Researcher: The target is an ANTAR domain-containing protein from Gammaproteobacteria.

Target sequence: MSHINDQSVKQMVELRDIAEAQKELATAIGDMAYLSQGLTEQQALAWATALSCMGKRAATLAHDLLDECIDPAGAELEGGRDAD

Starting minibinder: MKIEIEVDGKKYILNEIARTEKGDEIYYVFFSKKQKVILVIFQDKKENKIVAEFFDFSDPKKFLSPSFEKIKALDFDKIKEIKFDDNVFIKKL

Structure prediction before any mutation:
Amino acid sequence: MSHINDQSVKQMVELRDIAEAQKELATAIGDMAYLSQGLTEQQALAWATALSCMGKRAATLAHDLLDECIDPAGAELEGGRDAD
Amino acid sequence: MKIEIEVDGKKYILNEIARTEKGDEIYYVFFSKKQKVILVIFQDKKENKIVAEFFDFSDPKKFLSPSFEKIKALDFDKIKEIKFDDNVFIKKL
């Protein structure tokens, strides 16, 4: 891992922040169930929207990080670089 | 992006953790682990509308899902401050 760059670190931090937000949402839902409280329809839609937005961003971040790790050499086989 | 939202006289500082754009719709998710709040901003560029959904999960007994709407709103990315109809303000930091 001697070649981890700043962009990859930033992407991993973003993933961590998303995971922490999702954990707080799950904890809040569990706390509501323990207190015999439910979500209103409006709350459920807002929760679903937040989860969908976070999930889409997380999938993009994970996909980009995996592409970098799985085939970095294959990405360099393209020979169309500018020759000066 | 880092923002401050004031709701009923209490100020919260949140960081953007996710953003999704689909056509004329943009969704932002802001989070503060310390203050235990999430803010979802929905911008509809076609309707010139911004909706804010604020979730305070610090006290589950008081979960409120207030929706704050601003019509004829400027682009959320380009403005420094937004005042909704009630005592709700967002300021970019």

Modeller: All structures and binding effects here are computed predictions, not measurements.

Researcher: The first round is Val40→Tyr, on binder strand 4, where valine touches target Ala50. Can you tell me whether it damages the interface?

Modeller: No, it likely benefits binding. Tyrosine reaches target Ala46 and Thr49 as well as Ala50, probably covering these small helix residues better than valine can. This variant becomes the parent sequence.

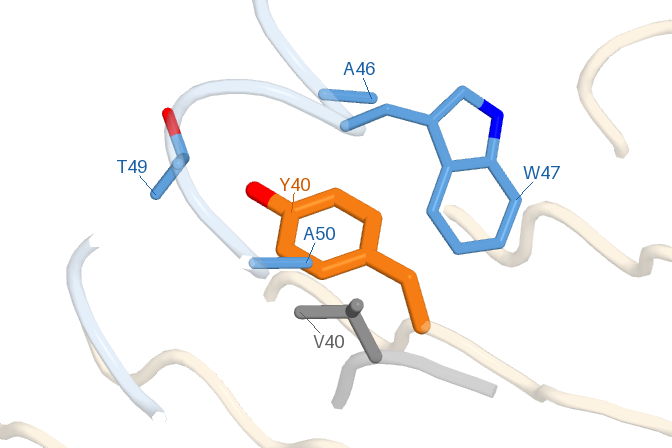
Val40→Tyr, with the old side chain gray, the new one orange, and target Ala46, Trp47, Thr49 and Ala50 blue. Dashes in these pictures mark polar contacts in a single prediction; some don't hold up in repeat predictions, and the text doesn't count them.

Researcher: Binder Ile17 lies against target Ile18 and Met54, and binder Glu53 against target Gln43 and Ala46. Does Ile17→Pro with Glu53→Ser disrupt association?

Modeller: Yes, the predicted disruption is severe, and no reliable bound arrangement emerges. Proline may distort strand 2, though the changes aren't separated. The parent sequence stays.

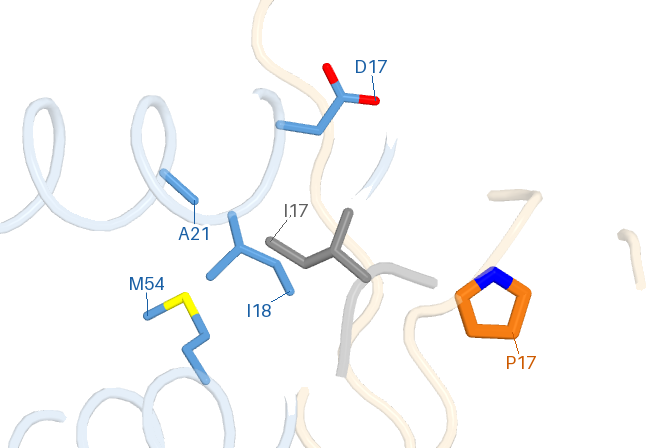
Ile17→Pro beside target Asp17, Ile18, Ala21 and Met54.

Researcher: Is complex formation favoured or disfavoured by Ala18→Phe with Ile38→Leu? The alanine meets target Cys53, Met54 and Arg57, and the isoleucine target Ala21 and Leu25.

Modeller: Disfavoured in the prediction, so neither is kept. Phenylalanine adds target Glu14 and Ile18, leucine switches to target Met54, and the binder shifts. Binder Ile17 and Val29 lose target Met54 and Ala50 respectively, so the shift may cost more than it gains.

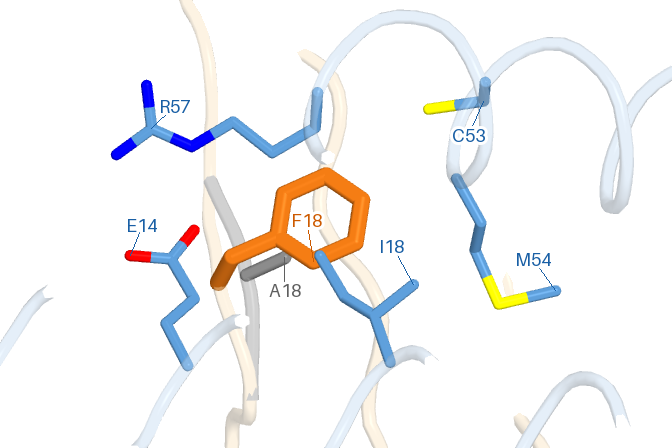
Ala18→Phe near target Glu14, Ile18, Cys53, Met54 and Arg57, with the old binder laid onto the new pose.

Researcher: Would Ile38→Tyr with Phe54→Gln damage the interface? Binder Ile38 touches target Ala21 and Leu25, while binder Phe54 has no lasting target contact.

Modeller: Yes, binding likely suffers greatly, and both are dropped. The binder can't be placed with confidence. Tyrosine may be too bulky here, or glutamine may unsettle strand 5.

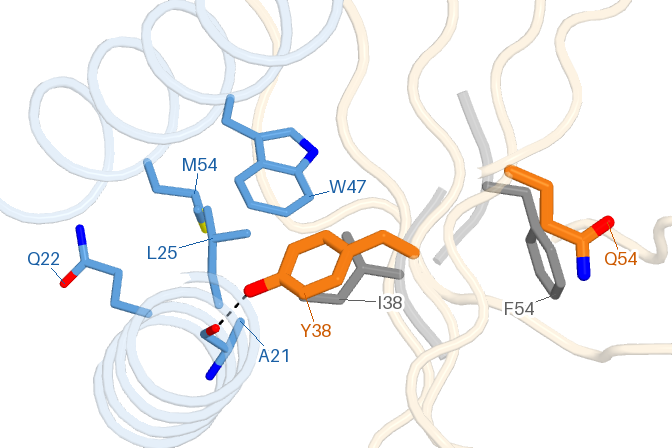
Ile38→Tyr and Phe54→Gln with target Ala21, Gln22, Leu25, Trp47 and Met54.

Researcher: On binder strand 6, Leu64 contacts target Met32 and Ser65 grazes target Gln43. Does Leu64→Ile with Ser65→His disrupt association?

Modeller: No, association is predicted to improve, and both enter the parent sequence. Isoleucine keeps target Met32, which binder Phe55 now also reaches, and histidine gains a backbone hydrogen bond with target Gln43. Either change could be seating this region better.

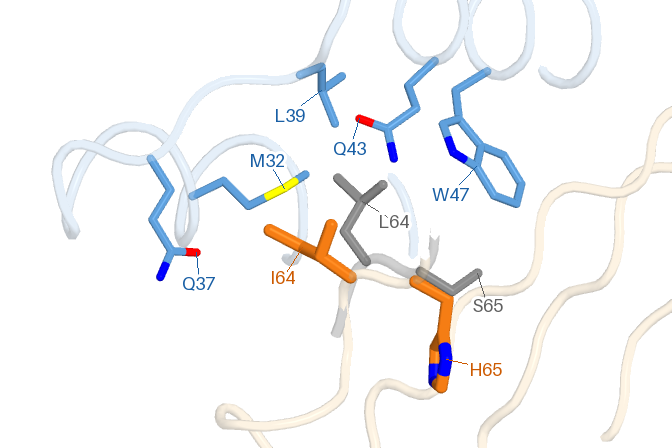
Leu64→Ile and Ser65→His near target Met32, Gln37, Leu39, Gln43 and Trp47.

Researcher: Binder Phe31 rests on target Glu20 and Ala21, and binder Tyr40 on target Ala46, Trp47, Thr49 and Ala50. Does Phe31→Leu with Tyr40→Thr favour or disfavour the complex?

Modeller: It is strongly disfavoured as modelled, with no dependable binding position. Removing both rings probably strips away too much packing surface. Neither is kept.

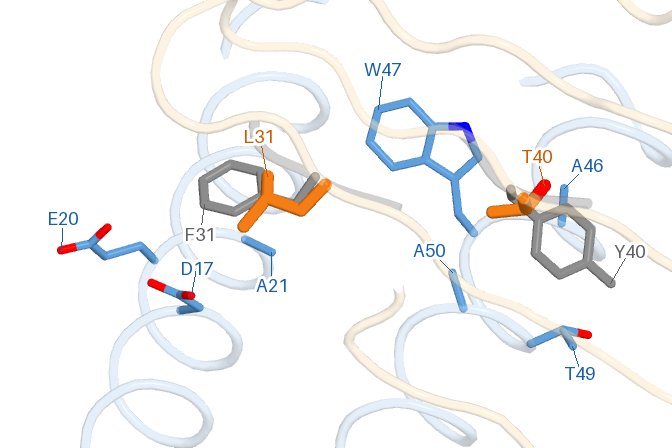
Phe31→Leu and Tyr40→Thr with target Glu20, Ala21, Ala46, Trp47, Thr49 and Ala50.

Researcher: Can you tell me whether Phe31→Leu alone, replacing the ring on target Glu20 and Ala21, damages the interface?

Modeller: Yes, binding likely suffers badly, so the parent sequence stands. Leucine touches only target Asp17, and binder Ile38 loses target Trp47. Hydrophobicity alone seems insufficient: this stretch of helix may need a broad, flat ring.

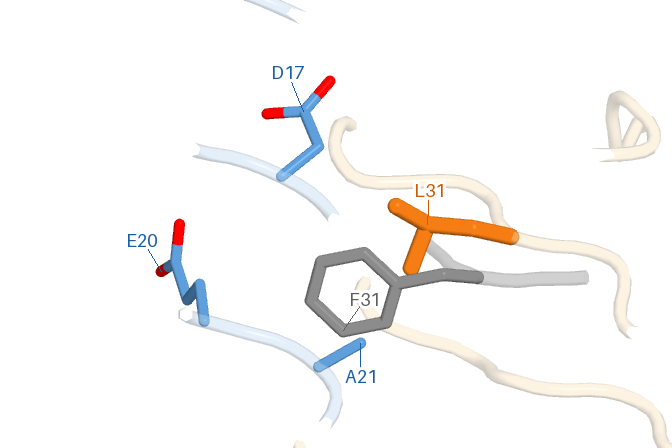
Phe31→Leu beside target Asp17, Glu20 and Ala21.

Researcher: Does Phe57→Asn with His65→Trp disrupt association? The phenylalanine, in a binder loop, leans on target Glu24, and the histidine has its backbone bond with target Gln43.

Modeller: Yes, a large loss is predicted, and both are discarded. Asparagine hydrogen-bonds to target Glu24, including its backbone, while tryptophan moves to target Ala28 and Met32. Binder Tyr40 and Glu53 lose target Trp47, and the new bonds probably can't repay the lost packing.

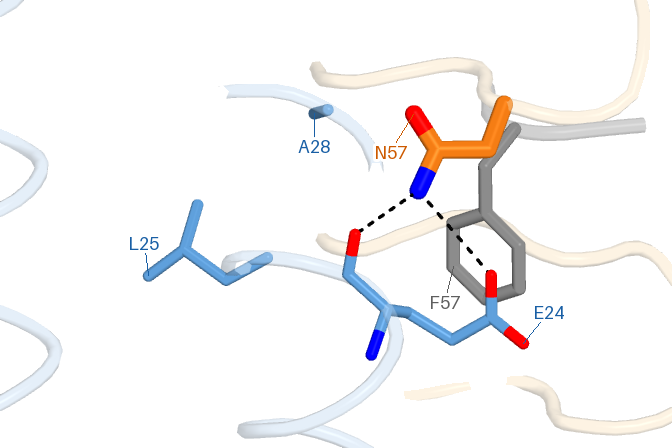
Phe57→Asn beside target Glu24, Leu25 and Ala28.

Researcher: Is complex formation favoured or disfavoured by Phe31→Ser with Phe63→Val? The first ring covers target Glu20 and Ala21, and the second, in a loop, target Met32.

Modeller: Heavily disfavoured in the prediction, with no trustworthy placement, so neither carries forward. That fits a need for binder Phe31, leaving valine's share unknown.

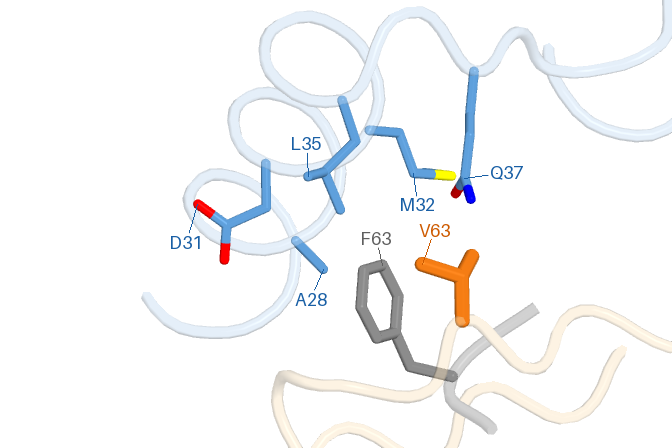
Phe63→Val near target Ala28, Asp31, Met32 and Leu35, with the variant laid onto the earlier design's pose.

Researcher: On binder strand 5, Glu53 touches target Ala46 and Trp47, while binder Phe55 touches target Leu25, Ala28, Met32 and Trp47. Would Glu53→Ser with Phe55→Tyr damage the interface?

Modeller: Yes, binding likely suffers, and the parent sequence stays. Serine makes no persistent contact, and tyrosine keeps only target Ala28 and Trp47. Serine may be too short, or tyrosine's hydroxyl may suit this nonpolar patch poorly.

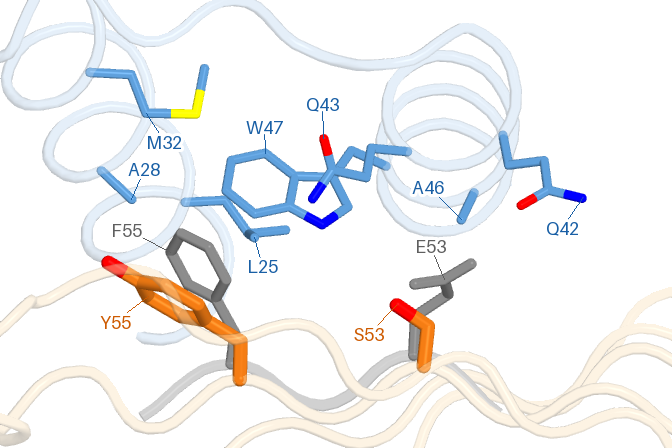
Glu53→Ser and Phe55→Tyr with target Leu25, Ala28, Met32, Ala46 and Trp47.

Researcher: Does Glu53→Tyr with Lys61→Glu disrupt association? Binder Glu53 still meets target Ala46 and Trp47, while the loop lysine has no steady partner on the target.

Modeller: No, modelled association is promoted, and both join the parent sequence. Tyrosine keeps those contacts and hydrogen-bonds to target Gln42, while binder Glu61 stays unengaged. The tyrosine seems the likelier contributor, although the charge reversal could matter.

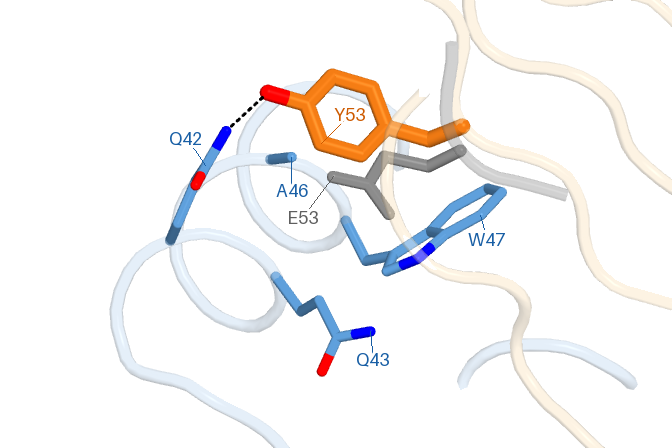
Glu53→Tyr beside target Gln42, Gln43, Ala46 and Trp47.

Researcher: Binder Phe55 now contacts target Leu25, Ala28 and Trp47, and binder Pro66 brushes target Gln43. Does Phe55→Leu with Pro66→Val favour or disfavour the complex?

Modeller: It is predicted to be favoured, so both are kept. Leucine sits against target Met32 and Trp47, and valine has no stable contact. Binder His65 now nestles against target Gln43 and Trp47, hydrogen-bonding to the latter, although binder Ile64 and Ser67 lose contacts. Either change might let the histidine settle in.

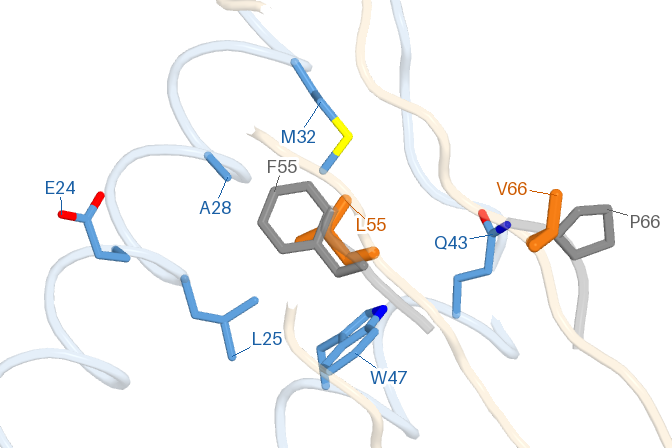
Phe55→Leu and Pro66→Val with target Leu25, Ala28, Met32, Gln43 and Trp47.

Researcher: Binder Phe54 only skims target Trp47. Can you tell me whether Phe54→Trp damages the interface?

Modeller: No, binding likely holds about level, and the parent sequence is unchanged. Tryptophan skims the same residue, so its extra bulk probably goes unused.

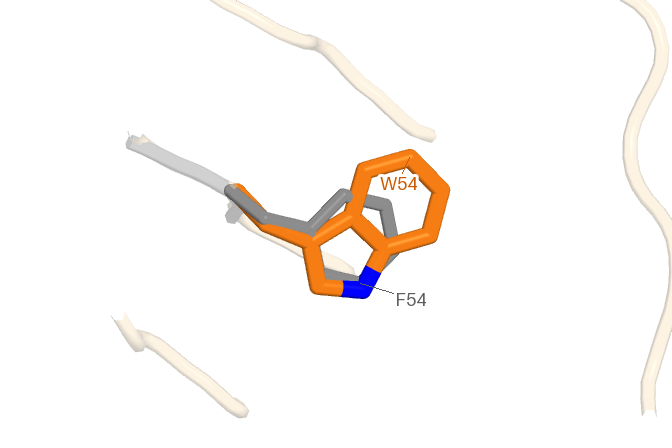
Phe54→Trp, with no target residue close enough to be drawn.

Researcher: Does Lys33→Ser with Tyr40→Phe disrupt association? The loop lysine lies against target Glu20, and the tyrosine covers target Ala46, Trp47, Thr49 and Ala50.

Modeller: No, predicted association is essentially unaffected, and neither is adopted. Serine hydrogen-bonds to target Glu20, and phenylalanine keeps the tyrosine's contacts, suggesting that the ring matters more than the hydroxyl.

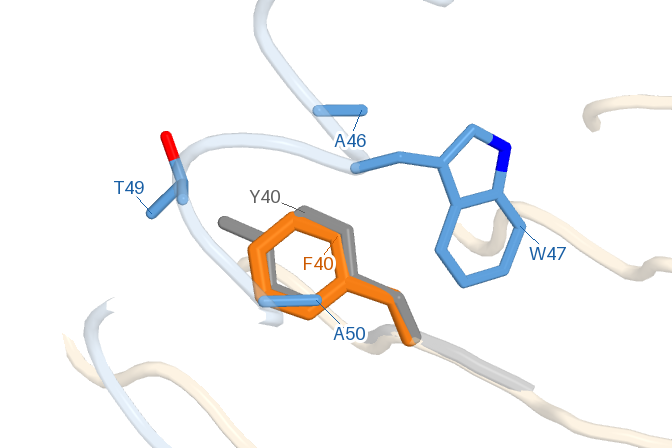
Tyr40→Phe beside target Ala46, Trp47, Thr49 and Ala50.

Researcher: Is complex formation favoured or disfavoured by Tyr40→Lys with His65→Ser? The tyrosine covers that same patch, and the histidine engages target Gln43 and Trp47.

Modeller: Disfavoured as computed, so both are dropped. Lysine touches target Ala46 and Ala50 and hydrogen-bonds to target Thr49 and the Ala46 backbone, while serine merely grazes target Gln42. Both positions lose target Trp47, which may explain the decline.

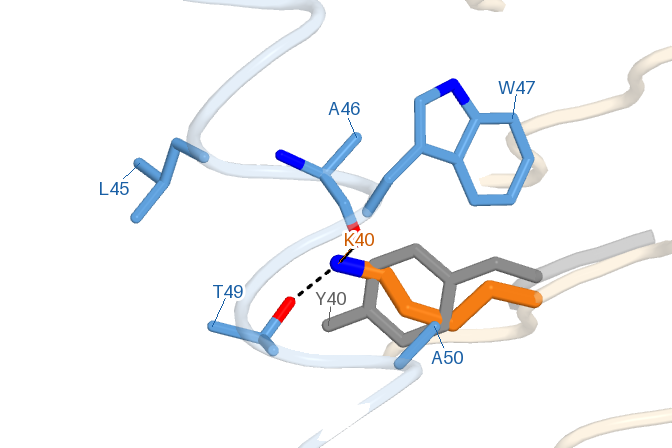
Tyr40→Lys beside target Leu45, Ala46, Trp47, Thr49 and Ala50.

Researcher: Binder Leu55 rests against target Met32 and Trp47. Would Leu55→Arg damage the interface?

Modeller: Yes, binding likely suffers severely, so leucine stays. Arginine reaches the same residues but probably buries a charge among nonpolar side chains. Binder Ile38 and Phe63 also lose target Leu25 and Leu35 respectively.

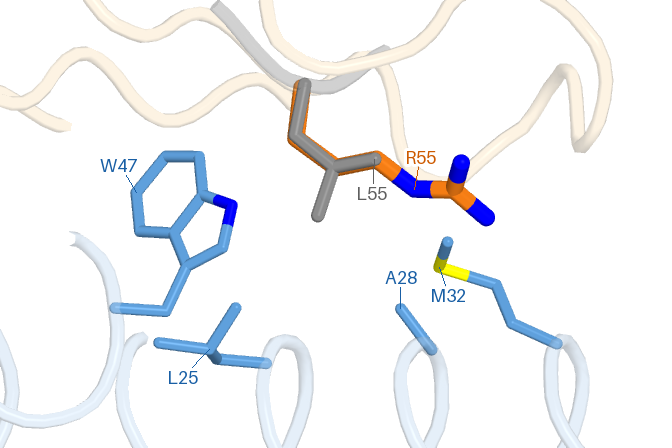
Leu55→Arg beside target Leu25, Ala28, Met32 and Trp47.

Researcher: Which design is best overall?

Modeller: The one carrying Val40→Tyr, Glu53→Tyr, Phe55→Leu, Lys61→Glu, Leu64→Ile, Ser65→His and Pro66→Val. It is predicted to bind far better than the start, with a confidently modelled interface.

Final sequence: MKIEIEVDGKKYILNEIARTEKGDEIYYVFFSKKQKVILYIFQDKKENKIVAYFLDFSDPEKFIHVSFEKIKALDFDKIKEIKFDDNVFIKKL

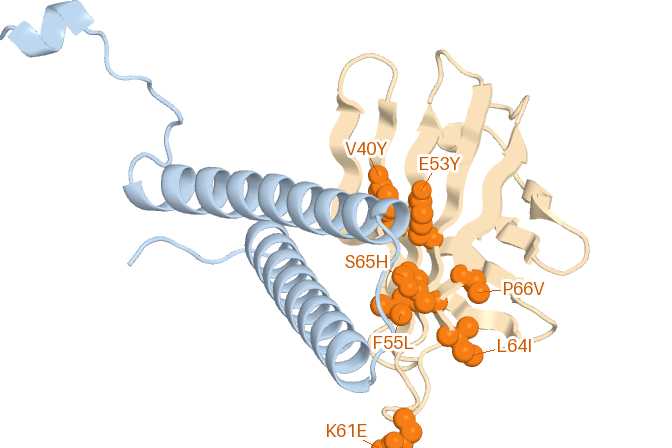
The final complex, with the target pale blue, the binder pale orange and side chains that differ from the start as orange spheres.

Researcher: What does this target want from a binder?

Modeller: The predictions favour strands laying uncharged side chains across its helices, especially around target Trp47. On the binder, that means an aromatic ring at 40 and a nonpolar residue such as leucine at 55. Binder Tyr53 and His65 combine packing with hydrogen bonds, though each arrived alongside another change. Binder Phe31 is best kept against target Glu20 and Ala21, and paired changes more tentatively support keeping binder Ile17, Ala18, Ile38, Phe57 and Phe63.

The predictions argue against shrinking binder position 31 or placing arginine at 55 and, less directly, against proline in strand 2, extra bulk at 18 or 38, and trading aromatic packing for polar contacts.